Student: The target is a toxin from Pseudomonadota bacteria, and the binder is a nanobody, with both chains numbered sequentially.

Target: MSSFKLTVAAEEDLIRIYTEGVIAFGPEQASRYHQMLFQAFGFLADNPRAATVRPELTKDIRIHPTGTHIVLYTVRKQDILILRIRHQHEDWLDHD

Starting nanobody: EVQLVESGGGLVQAGGSLRLSCVASGITIKNSLVAWYRQPPGNERDWVATIYRGDPDYADSVKGRFTVSRDNAKNTLYLQMNSLEPEDTATYYCWDDKKDIWGQGTLVTVSS

This is the structural model for those sequences.
């Protein structure tokens, strides 16, 4: 019964991460990283409460670090919804 | 300071309609993923809808009844709720991904 869905925003994040990865490290490394992200989504779908609830301000949005990124997601009745994938330690709150 | 303020909640009979507003200040929500959540009494906060660049998505329980939209000129997110049912009773919250902030909520009560 475990599954995940991605927002359009998260899909765009994945495309950007992949294309930047190809440019920086080549297609083989970018593909391995892409697979790792999808494995993380599957893990979170199977273990929806594995990530720590964020501090007091964001109790219903969960964050899971993976690789050099963080996965923001929310738990739904039958699945999880991947909201965004952002670079870890980047000033992501100020991005458009 | 950055702030989201929900309004438009109230008491409505089943089958009725309400339109909720979420006014943002201190940030521009035009390019944000913005969301509506609701918290029924005594329950956890549940996802209702998102909108990103004019692409809305909805929880199955509200598809066809609720419409999310955004007015960029007013920096405001809307939730049009039609055909309301008693199980839609909840405090409704908006959320913005850029600043990871919530509004304080607006209460919707649907009576039979």
């Amino acid at each position: 019964m475990s599954s995940f869905k991605l927002t359009v925003a998260a899909e765009e994040d994945l495309i950007r991460i992949y294309t930047e990865g190809v440019i920086a490290f080549g297609p083989e490394q970018a593909s391995r990283y892409h697979q790792m992200l999808f494995q993380a989504f599957g893990f979170l779908a199977d273990n929806p409460r594995a990530a720590t609830v964020r501090p007091e301000l964001t109790k219903d949005i969960r964050i899971h670090p993976t690789g050099t990124h963080i996965v923001l997601y929310t738990v739904r009745k039958q699945d999880i919804l991947i909201l965004r994938i952002r670079h870890q330690h980047e000033d992501w709150l100020d991005h458009d | 300071e950055v702030q989201l303020v929900e309004s438009g909640g109230g008491l409505v009979q089943a089958g009725g309609s309400l339109r909720l507003s979420c006014v943002a200040s201190g940030i521009t929500i035009k390019n944000s993923l913005v969301a509506w959540y609701r918290q029924p009494p005594g329950n956890e906060r549940d996802w209702v809808a998102t909108i990103y660049r004019g692409d809305p998505d909805y929880a199955d329980s509200v598809k066809g009844r609720f419409t999310v939209s955004r007015d960029n000129a007013k920096n405001t997110l809307y939730l049009q709720m039609n055909s309301l049912e008693p199980e839609d009773t909840a405090t409704y919250y908006c959320w913005d991904d850029k600043k990871d902030i919530w509004g304080q909520g607006t209460l919707v009560t649907v009576s039979s």

Where is the site?

Tutor: It spans target strands bearing Leu83 and Arg84, a helix bearing Ala9 and Glu12, and nearby loops. All structures and binding changes here are computed, and none is confirmed by measurement. Each mutant is compared with the reference, the best design so far.

Student: The binder's Trp95, in CDR3, packs against target Ile61 and Leu83. Say we substitute Met. Is the prediction a gain, a loss, or no real change?

Tutor: A large loss, with no reliable binding pose. A thin, flexible Met probably cannot replace the broad ring.

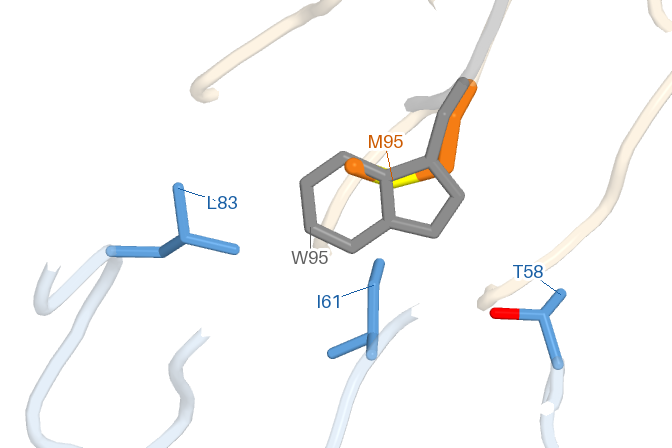
Trp95 to Met near Thr58, Ile61 and Leu83, with the old side chain gray, the new one orange and target residues blue. Dashes in these pictures mark polar contacts in a single prediction; the text counts only contacts that most of the models share.

Student: Asp97, in CDR3, forms salt bridges with target Arg84 and Arg86. Does Asp97 to Glu enhance predicted affinity?

Tutor: Yes, and this mutant becomes the reference. Glu keeps both bridges and also packs against Arg84, probably thanks to its extra reach. Elsewhere, binder Tyr52 shifts from target Val8 to Arg84, Asp57 replaces Leu33 against target Thr7, and Glu44 loses its bridge to target Arg49.

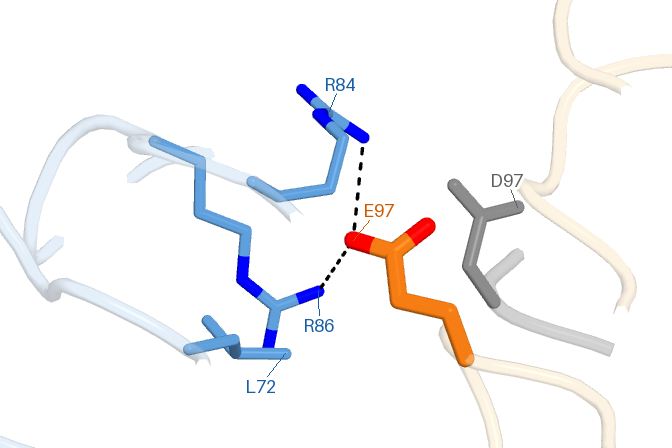
Asp97 to Glu near target Leu72, Arg84 and Arg86.

Student: Leu33, in CDR1, rests on target Leu83 and Arg84. Is predicted binding worse or better with Leu33 to Val?

Tutor: Much worse, and the model finds no convincing pose. Val may be too short to fill the space.

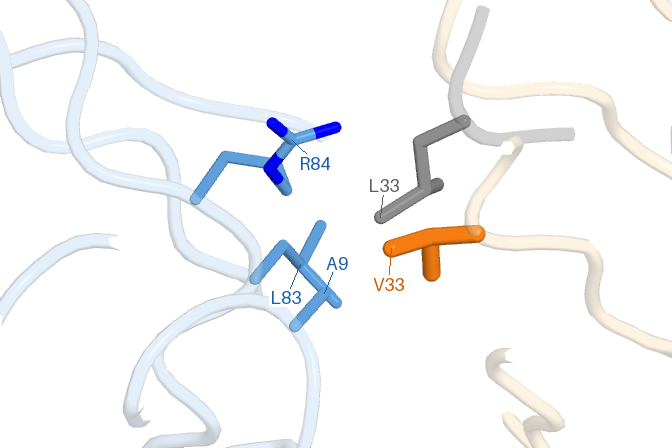
Leu33 to Val near target Ala9, Leu83 and Arg84.

Student: Asp55, in CDR2, touches target Val8 and lies near the similarly charged Glu12. Is Asp55 to Tyr expected to bind more tightly?

Tutor: No, essentially the same, so Asp stays. Tyr packs against both residues and removes the charge, yet those contacts bring no clear benefit.

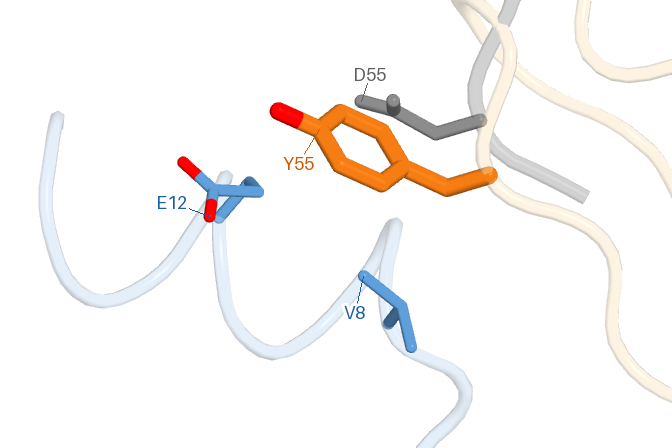
Asp55 to Tyr near target Val8 and Glu12.

Student: Pro56, in CDR2, only grazes target Val8. Predict the effect of Pro56 to Thr on complex formation.

Tutor: It is predicted to be disfavored. Thr makes no lasting target contact. So little contact hardly explains the loss; perhaps proline's rigidity shapes the loop.

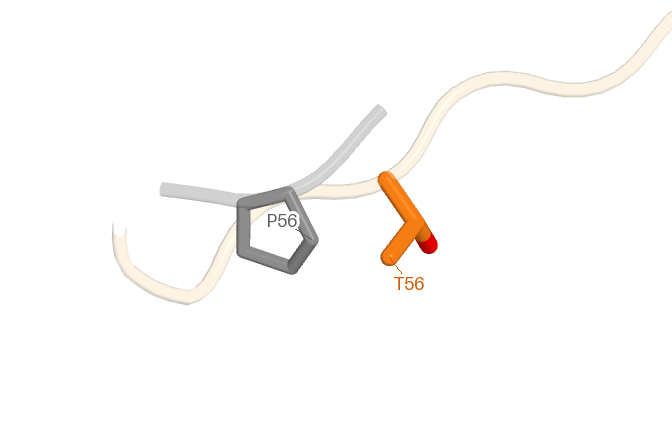
Pro56 to Thr, with no target residue close enough to be drawn.

Student: In the Glu97 reference, Trp95 packs against target Ile61. Does Trp95 to Met here give a predicted gain, loss, or no real change?

Tutor: A large loss again, without a dependable pose. The ring seems necessary in both backgrounds.

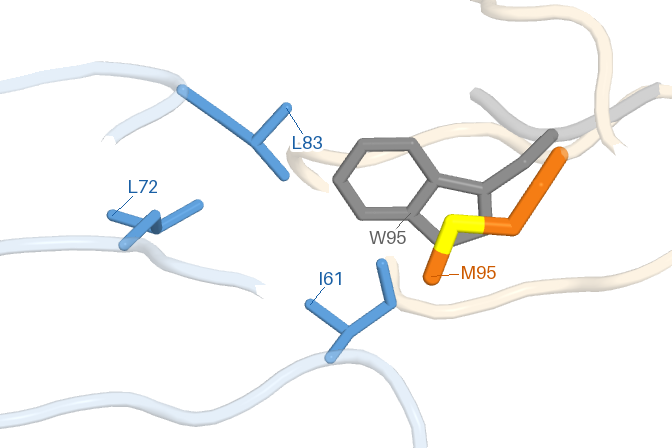
Trp95 to Met, overlaid on the reference pose, near target Ile61, Leu72 and Leu83.

Student: Back to Leu33, against target Leu83 and Arg84. Does Leu33 to Phe enhance predicted affinity?

Tutor: Yes, making it the new reference. Phe keeps both contacts and reaches target Ala9, so its flat, nonpolar ring probably fills the space better. Binder Tyr52 also gains a hydrogen bond to Arg84, and Glu97 now packs against target Leu72.

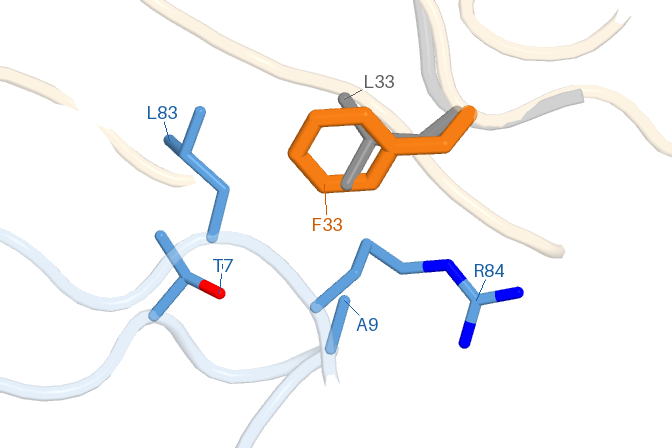
Leu33 to Phe near target Thr7, Ala9, Leu83 and Arg84.

Student: Phe33 now sits against target Ala9, Leu83 and Arg84. Is modelled binding worse or better with Phe33 to Asp?

Tutor: Far worse, with no credible pose. Despite the nearby arginine, a small charged group likely suits this mostly nonpolar spot poorly.

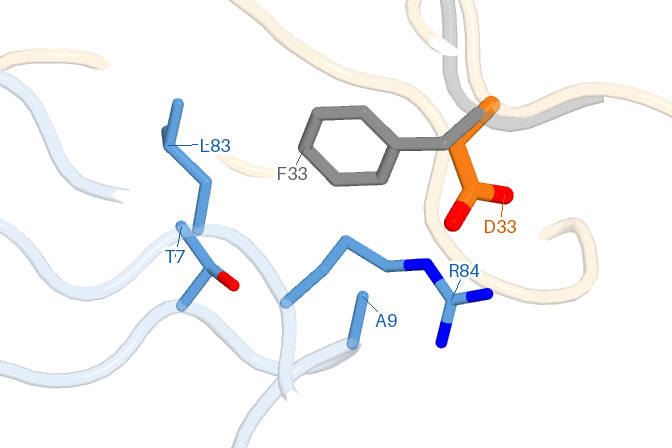
Phe33 to Asp, overlaid on the reference pose, near target Ala9, Leu83 and Arg84.

Student: At that same spot, is Phe33 to Tyr predicted to bind more tightly?

Tutor: No, much more weakly. Tyr retains Ala9 and Arg84 but loses Leu83, while binder Trp47 picks up target Thr7 and Leu83. The added hydroxyl may be hard to accommodate.

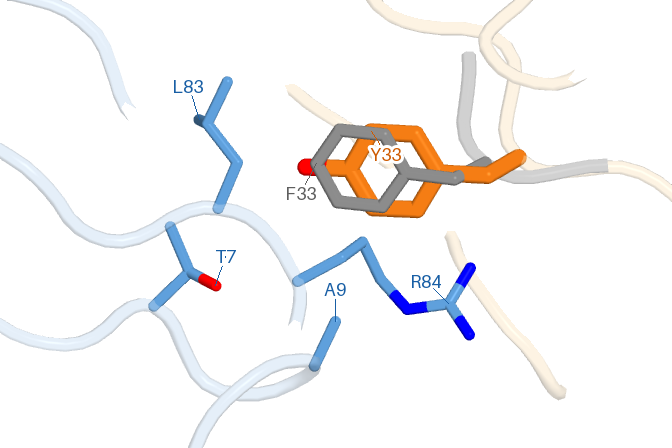
Phe33 to Tyr near target Ala9, Leu83 and Arg84.

Student: Asp100, in CDR3, has no consistent target contact in the reference. What does Asp100 to Met do to complex formation?

Tutor: It is predicted to be favored, and this mutant becomes the reference. Met packs against target Ile63 and Leu72, apparently using a hydrophobic patch that the short, charged Asp leaves unused.

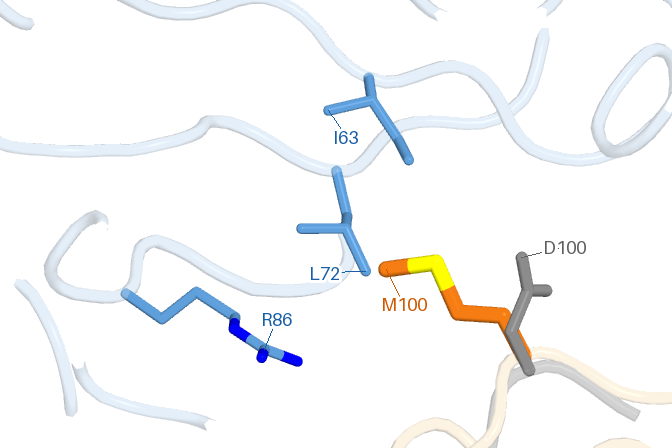
Asp100 to Met near target Ile63, Leu72 and Arg86.

Student: Asp57, in CDR2, packs against target Thr7 and Val8 and hydrogen bonds to the Val8 backbone. Say we substitute Arg. Predicted gain, loss, or no real change?

Tutor: A large loss, and no trustworthy pose emerges. The long, positive Arg probably cannot reproduce that close backbone interaction.

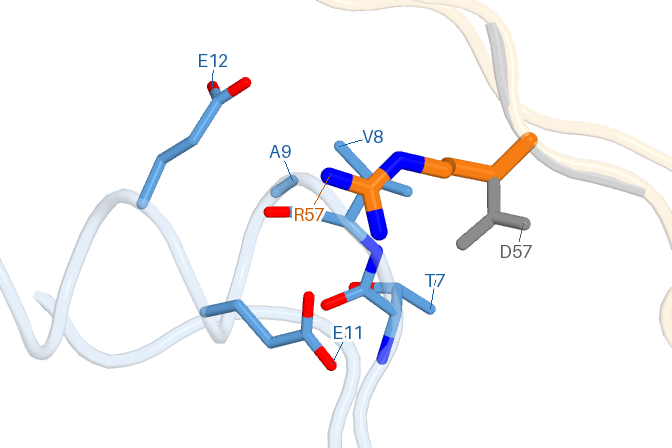
Asp57 to Arg, overlaid on the reference pose, near target Thr7, Val8 and Glu12.

Student: Phe33 still contacts target Ala9, Leu83 and Arg84. Does Phe33 to Trp enhance computed affinity?

Tutor: No, it diminishes it. Trp keeps Leu83 and Arg84 but loses Ala9, and binder Arg45 trades its salt bridge with target Asp60 for a backbone hydrogen bond. The bulkier ring may nudge the nanobody out of position.

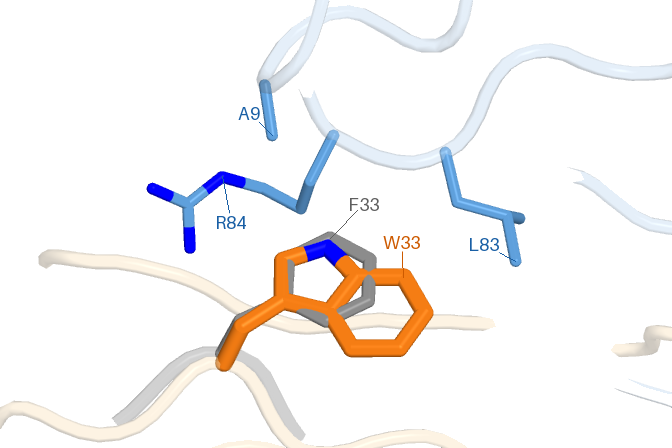
Phe33 to Trp near target Ala9, Leu83 and Arg84.

Student: Asp55 remains near the negative target Glu12. Is predicted binding worse or better with Asp55 to Ile?

Tutor: Neither, so Asp stays. Ile just brushes Val8 and Glu12. Taken with the Tyr mutant, this suggests that the neighboring negative charges cost little.

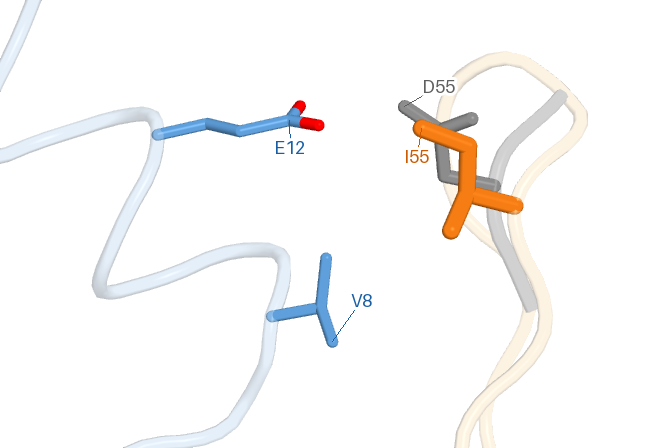
Asp55 to Ile near target Val8 and Glu12.

Student: Glu97 packs against target Leu72, Arg84 and Arg86, with salt bridges to both arginines. Is Glu97 to Gln expected to bind more tightly?

Tutor: No, more weakly. Gln keeps Leu72 and hydrogen bonds to Arg84, but both bridges go. Since Gln is about the size of Glu, the charge appears to matter.

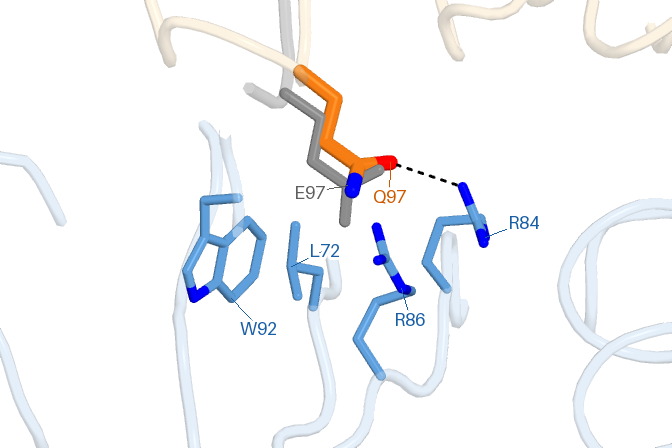
Glu97 to Gln near target Leu72, Arg84 and Arg86.

Student: Lys98, in CDR3, lightly touches target Asp94, His95 and Asp96. How does Lys98 to Arg affect complex formation?

Tutor: It is predicted to leave it about unchanged, so Lys stays. Arg packs against target Trp92 and forms a salt bridge with Asp94, but exposed contacts near a chain's end may be worth little.

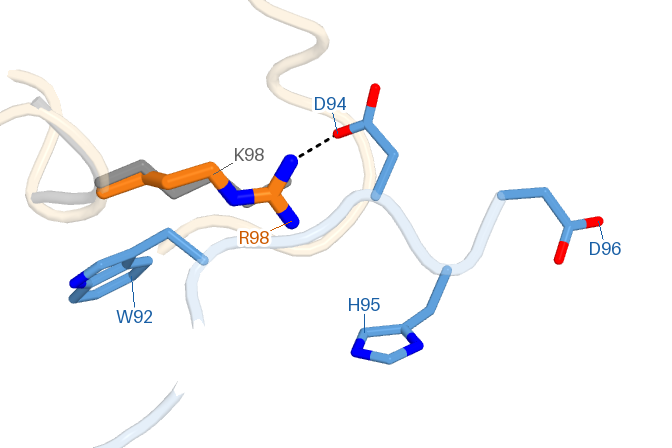
Lys98 to Arg near target Trp92, Asp94, His95 and Asp96.

Student: With Met100 present, Phe33 lies against target Ala9, Leu83 and Arg84. Is Phe33 to Tyr now a predicted gain, loss, or no real change?

Tutor: A large loss, this time without a reliable pose. The hydroxyl seems unwelcome in either background.

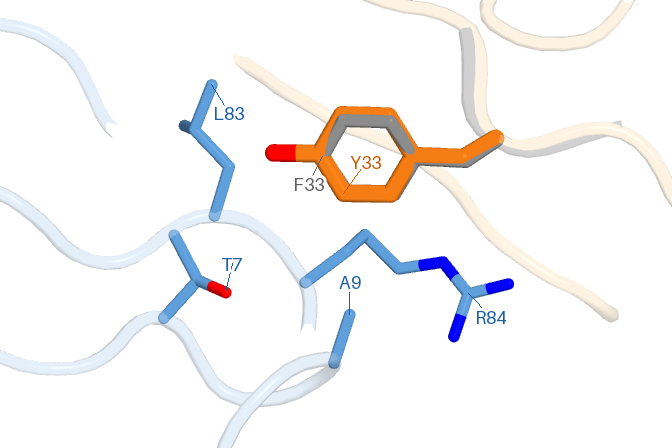
Phe33 to Tyr, overlaid on the reference pose, near target Ala9, Leu83 and Arg84.

Student: Arg53, in CDR2, sits near another positive residue, target Arg16. Does Arg53 to Trp enhance predicted affinity?

Tutor: No, it is comparable, so Arg stays. Trp only skims Arg16, and binder Asp55 is no longer close to target Glu12. Neither like-charge pairing seems a serious burden.

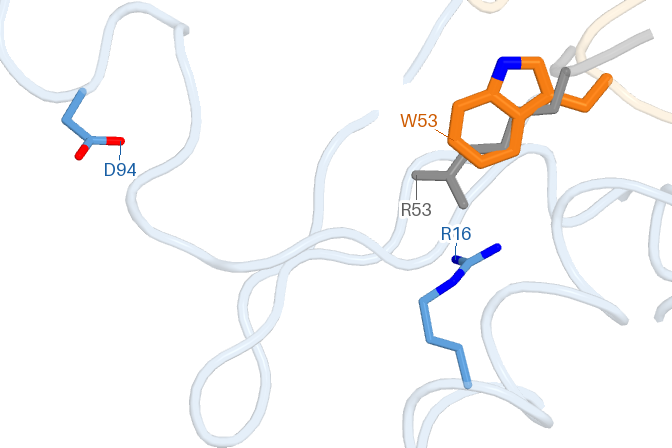
Arg53 to Trp near target Arg16 and Asp94.

Student: Which design comes out best overall?

Tutor: The one carrying Leu33 to Phe, Asp97 to Glu and Asp100 to Met. It is predicted to bind far better than the start, with a confidently modelled interface.

Final nanobody: EVQLVESGGGLVQAGGSLRLSCVASGITIKNSFVAWYRQPPGNERDWVATIYRGDPDYADSVKGRFTVSRDNAKNTLYLQMNSLEPEDTATYYCWDEKKMIWGQGTLVTVSS

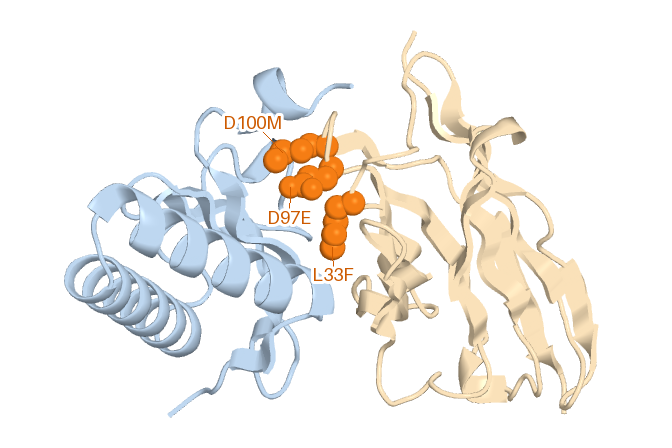
The whole final complex, with the target pale blue, the binder pale orange and side chains that differ from the start as orange spheres.

Student: So what does this target want from a binder?

Tutor: The predictions favor well-fitted hydrophobic side chains beside a well-placed negative charge. That means Phe at binder position 33 against target Ala9, Leu83 and Arg84, Trp at 95 against Ile61, and Met at 100 against Ile63 and Leu72. At 97 they favor Glu, which offers both reach and charge to target Arg84 and Arg86. They also favor keeping Asp57 at the target's Val8 backbone, with Pro56 beside it.

Binder Tyr37, Arg45, Trp47, Tyr52 and Trp102 also contact the target, though no mutant tests them. The substitutions tried at 53, 55 and 98 make little predicted difference. The predictions argue against smaller, polar or bulkier residues at 33, Met at 95, Arg at 57, Thr at 56, and losing the charge at 97.